Engineer: The target is an Hsp20/alpha crystallin family protein from an Anaerolineae bacterium, with this sequence: MSDRLLYSQIRYDRMQVLQQHFATMEGARFRPPTDVYETEDAVVVIIEVAGLQEDQFEISLSEADRVLTVVGRRQSHGADAGRVTFHQLEIPYGVFAVDVPVPWPLQDAQHSTAAYNDGFLVITLPKAQPRHVPVRVVGEQASG

The starting design is a 64-residue minibinder: LYFLKYFKKLGNLPSEIFMKNKDGEFVLIPLHIKRIKESDDDDDDDDEYLVTYILDGKEKSVII

Structure prediction before any mutation:
């Protein structure tokens, strides 16, 4: 019954499948750290992925699958610095992908926002309000 | 729209994409997607789609 438990389970399963698929077909190298939280009025997705130009990623939504997807490519540093000896390499580069399940009913697209600043991509998806019983002209619905 | 070809290979084209408007803001834009060429073989990569959308009050389209 907990939406947080179900959400975590769906995300884990889908993330494993998507990462495997991207690595096989497109050479995806990493999944950036991602937070997802819910306010009363919106779902907020925050992705930490520094070093992008705004044409190096794409944010898309599939209403059929109820999934928000971010795909992009991060170019490596210092590739043409001449003769180089690496002593530690931990920062991932290349194609990245994040699938975020968004099972909530969402408001029309025109109210959704995204912004990329300081290496953080912040995506806000306002939730649709649940409709109460329609035709509420007279207190037809039993109170109590 | 560069990454739309990746979604085509996954078999699940998106319904909406964030695009930058004339003011430099990301806005979520609904896509109208119509298949215009069917592949008869097992390789769905030969399918072609017409993607139509409205950005800044102007209708735009691209074939993927």

Where does it sit?

Analyst: Mainly along the target strand from F57 to S62, with neighboring strands and loops completing the site. The binder's first strand pairs with that backbone, flanked by its first helix and second strand. All structures here are computed, so every effect on binding is a prediction rather than a measurement.

Engineer: In the first trial, does F26R give the binder better affinity?

Analyst: No, predicted affinity is far poorer. F26, on the binder's second strand, rests against target E54, F57 and A114. With arginine, no reliable pose emerges. Despite the nearby acid, this patch probably prefers a hydrophobic ring.

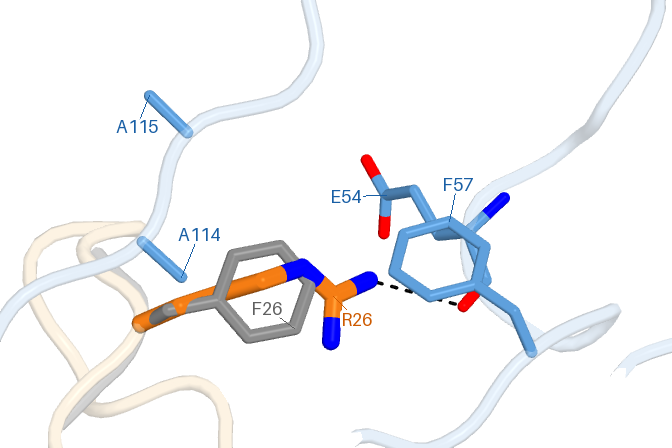
F26R beside target E54, F57 and A114, with the old side chain gray, the new one orange and target residues blue. Dashes in these pictures mark polar contacts in a single prediction; the description keeps to bonds found in a majority of the models.

Engineer: Is F3V a neutral replacement?

Analyst: No, it's predicted to be very detrimental. F3, in the binder's first helix, covers target E58, V71 and G72. The variant's placement is uncertain; valine may be too short to span that surface, and it suits helices less well.

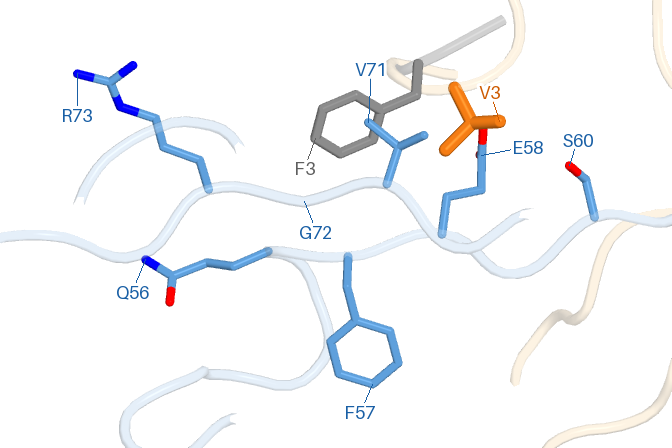
F3V overlaid on the earlier pose, near target E58, V71 and G72.

Engineer: Does F3Y weaken or strengthen binding?

Analyst: It strengthens predicted binding and enters the parent sequence. Tyrosine keeps the ring's contacts and adds a hydrogen bond to target E58, while binder F7 gains contact with target F22. That bond comes from the binder's backbone, so the new hydroxyl has no clear role.

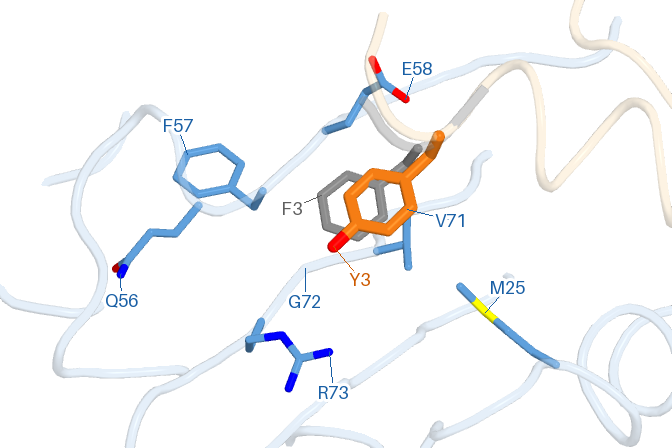
F3Y beside target E58, V71 and G72.

Engineer: Is Y6D with L10S an upgrade over the parent sequence?

Analyst: No, it's a large computed downgrade. In the binder's first helix, Y6 lies against target M25 and E26, and L10 against target F22. The variant has no dependable pose. Small polar groups probably sacrifice that packing, though neither replacement can be blamed individually.

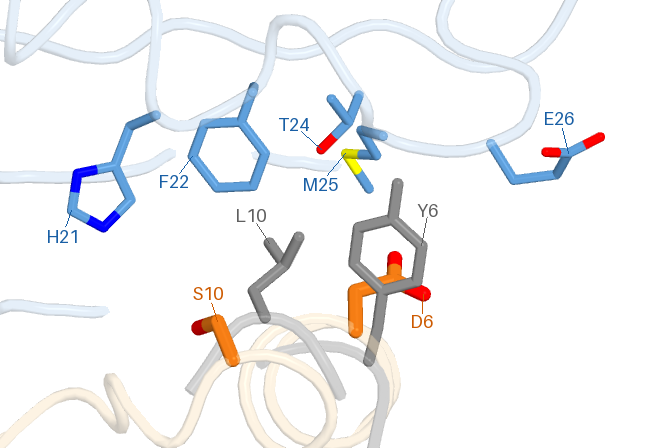
Y6D and L10S overlaid on the earlier pose, near target F22, M25 and E26.

Engineer: Should I expect F18L to leave binding intact, or change it?

Analyst: Expect a change, much for the worse. F18, on the binder's first strand, pairs with the backbone of target I59 and nestles among I59, S112, T113, A114, I123 and L125. The variant cannot be placed reliably; leucine may underfill this largely hydrophobic pocket.

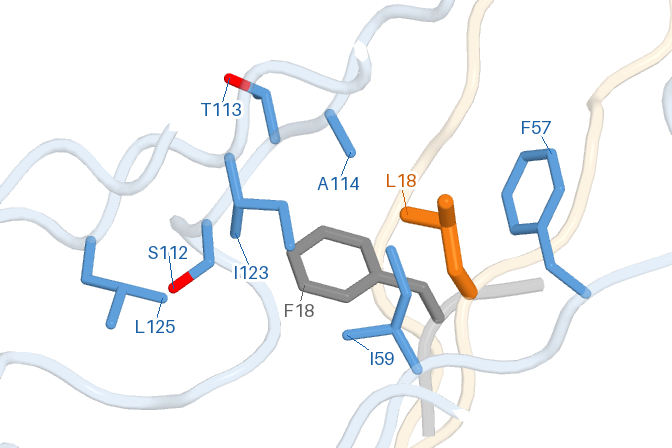
F18L among target I59, A114, I123 and L125.

Engineer: Does F18G with L28F give better affinity?

Analyst: No, modelled affinity is far poorer. Glycine removes the binder's pocket-filling ring, while phenylalanine enlarges second-strand L28, which touches target A109 and S112. No convincing complex results. An emptied pocket is a plausible cause, but L28F's own effect is unknown.

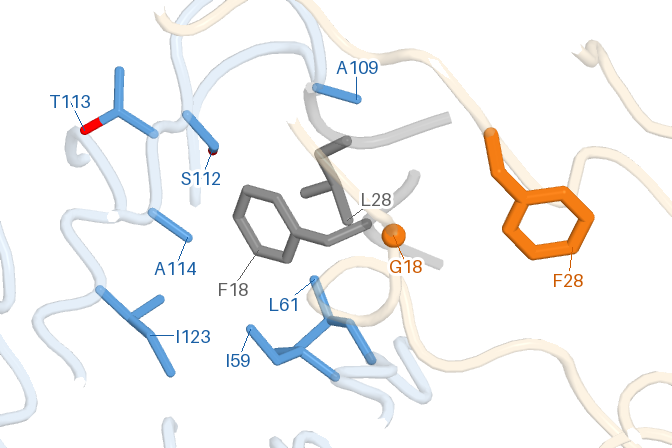
F18G and L28F overlaid on the earlier pose, near target I59, A109 and S112.

Engineer: Is L10M with F26S neutral for binding?

Analyst: No, the pair is predicted to be strongly detrimental. Binder L10 meets target F22, and binder F26 covers the patch around target F57; the variant's pose is unresolved. Losing the ring would fit the F26R result, although methionine may contribute.

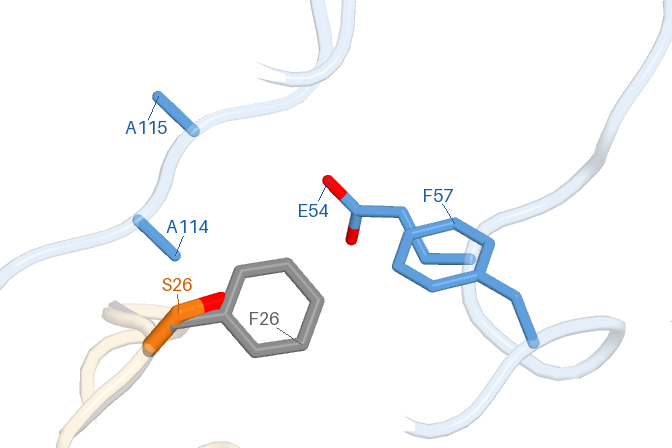
F26S overlaid on the earlier pose, near target E54, F57 and A114.

Engineer: Does S15V weaken or strengthen binding?

Analyst: It greatly weakens predicted binding. S15, on the binder's first strand, pairs with target L61 and also hydrogen-bonds to the backbone of L61 and E63. Valine gives no trustworthy pose, perhaps because it lacks the hydroxyl and crowds the paired strands.

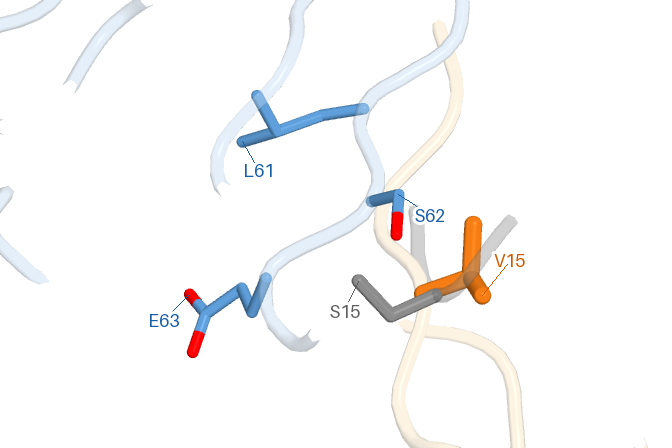
S15V overlaid on the earlier pose, near target L61, S62 and E63.

Engineer: Is K20G an upgrade?

Analyst: No, it's a steep predicted downgrade. K20, on the binder's first strand, forms a salt bridge with target E54. With glycine, placement becomes uncertain. Both the missing charge and a more flexible strand could matter.

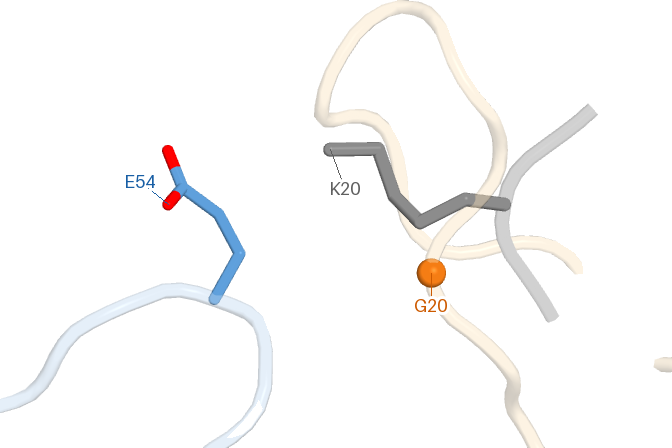
K20G beside target E54.

Engineer: Should I expect E16H to leave binding intact, or change it?

Analyst: Expect a change for the better, and it joins the parent sequence. Histidine preserves this first-strand position's backbone pairing with target L61 and its contacts with L61 and E63. The old glutamate sits close to target E63, so the gain probably reflects relief of charge repulsion. Binder P30 loses contact with target A109, apparently tolerably.

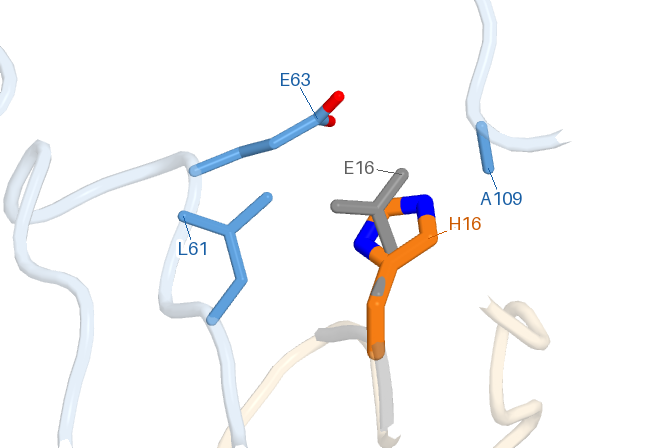
E16H beside target L61, E63 and A109.

Engineer: Does Y3R with F18Y improve affinity over that parent sequence?

Analyst: No, computed affinity is far poorer. The binder gives up its ring over target V71 and G72, and adds a hydroxyl to the ring facing target I123 and L125. No reliable pose remains. Lost packing or a buried polar group could be responsible; this trial cannot separate them.

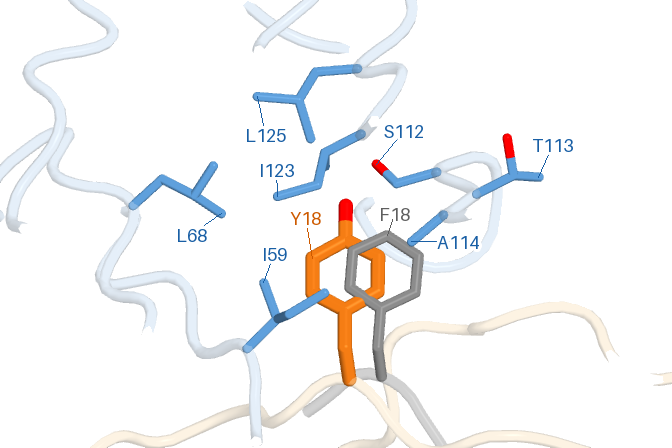
F18Y among target I59, I123 and L125.

Engineer: Is Y2K with N12R a neutral change?

Analyst: No, it's predicted to be beneficial, and both loop replacements enter the parent sequence. Binder K2 keeps its backbone hydrogen bond to target E58 and adds a bond to the backbone of target D55. Where binder N12 only grazes target S62 and D65, R12 hydrogen-bonds to target T69 and forms a salt bridge with D99. Binder I17 also gains contact with target E58. Long, positive side chains seem to suit this acidic surface, but neither earns the credit alone.

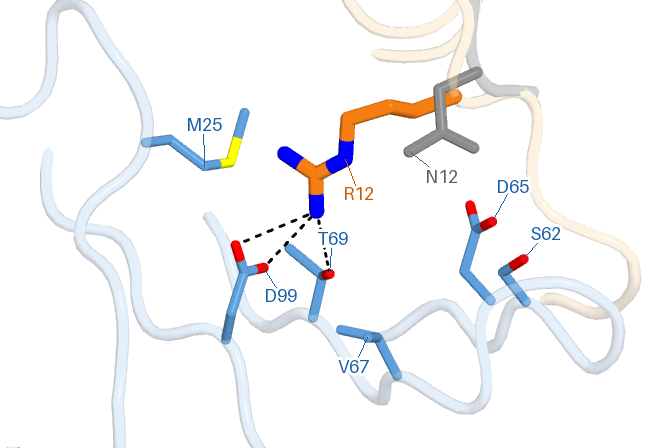
N12R near target S62, D65, T69 and D99.

Engineer: Does Y6F weaken or strengthen binding?

Analyst: Neither; predicted binding is about steady, so the parent sequence keeps Y6. In the binder's helix, tyrosine touches target M25 and hydrogen-bonds to the backbone of E26. Phenylalanine loses that bond but lies against target F22, T24 and M25, which may compensate.

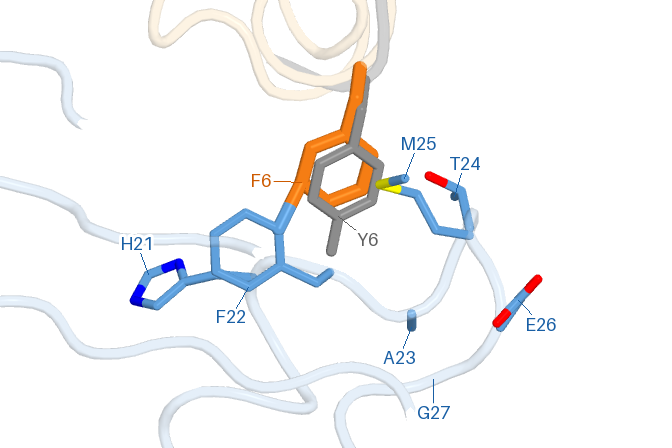
Y6F near target F22, T24, M25 and E26.

Engineer: Is F18M an upgrade?

Analyst: No, it's a predicted downgrade. Methionine retains the strand pairing and contacts with target I59, S112, T113 and A114, but misses I123 and L125. Binder I17 also loses target S60. A flexible chain seems to fill the pocket less completely than the ring.

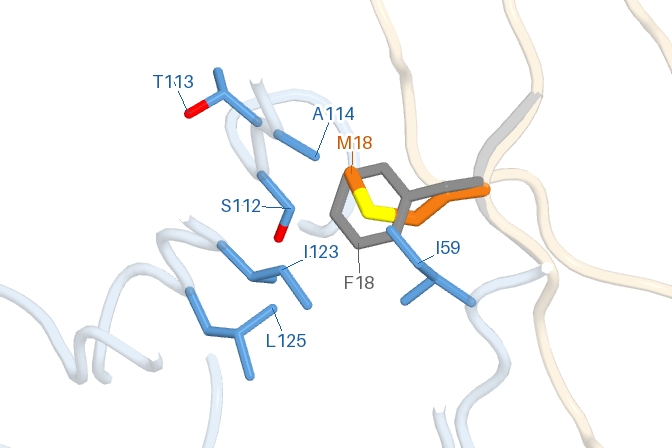
F18M among target I59, A114, I123 and L125.

Engineer: Should I expect P14D to leave binding intact, or change it?

Analyst: Expect a change for the worse. Binder P14, in the loop before the first strand, rests on target S60. Aspartate hydrogen-bonds to target S62 and the backbone of A64, but approaches the like charge of D65. Although the binder's helix gains contacts, its R12 loses the bond to target T69, and its S15 and H16 lose backbone pairing and packing, respectively, with target L61. Repulsion and a loosened loop may outweigh the gains.

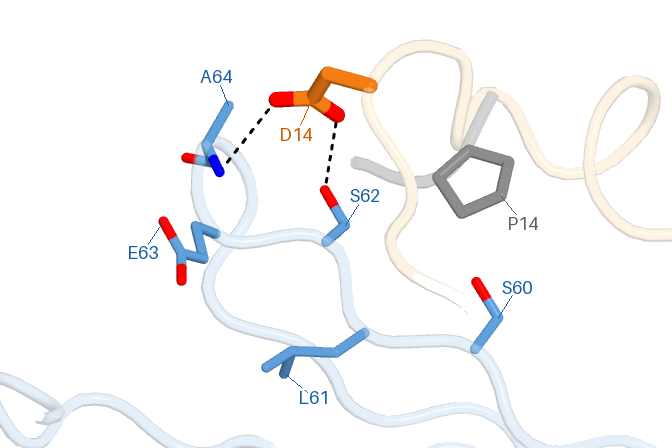
P14D near target S60, S62 and A64.

Engineer: Does Y3F give better affinity than the parent sequence has?

Analyst: No, predicted affinity is about equal, and Y3 stays. Both rings cover target E58, V71 and G72, and phenylalanine also touches F57. The hydroxyl seems dispensable in this background; the contacts don't fully explain its earlier advantage.

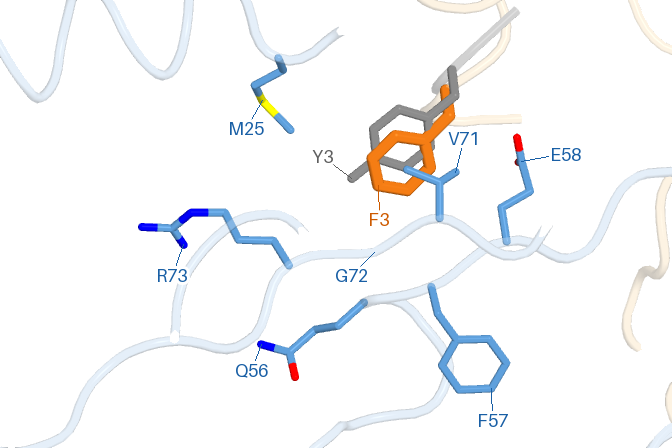
Y3F near target F57, E58, V71 and G72.

Engineer: Which design comes out best overall?

Analyst: The one carrying Y2K, F3Y, N12R and E16H. It is predicted to bind far better than the start, with a confidently modelled interface. Its sequence is: LKYLKYFKKLGRLPSHIFMKNKDGEFVLIPLHIKRIKESDDDDDDDDEYLVTYILDGKEKSVII

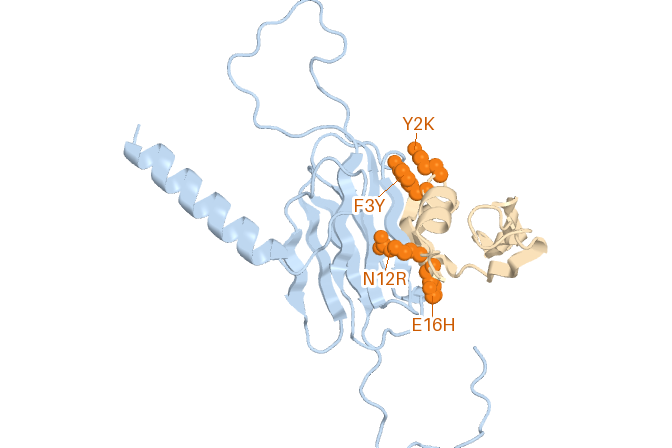
The final complex, with the target pale blue, the binder pale orange and side chains that differ from the start as orange spheres.

Engineer: What does this target want from a binder?

Analyst: The predictions favor a strand paired with target I59 and L61, supported by aromatic side chains. On the binder, that means phenylalanine at 18 reaching target I123 and L125, phenylalanine at 26 against target F57, and either phenylalanine or tyrosine at helix positions 3 and 6. Proline at 14 and a small hydrogen-bonding serine at 15 appear to support the strand's entry.

Around that core, they favor accommodating the target's acids: binder K20 by target E54, histidine at 16 by target E63, and the binder's K2 and R12 together, reaching target D55 and D99. They disfavor acidic side chains at binder positions 14 and 16, valine at 15, glycine at 20, and trading the interface rings for smaller, more flexible or charged groups.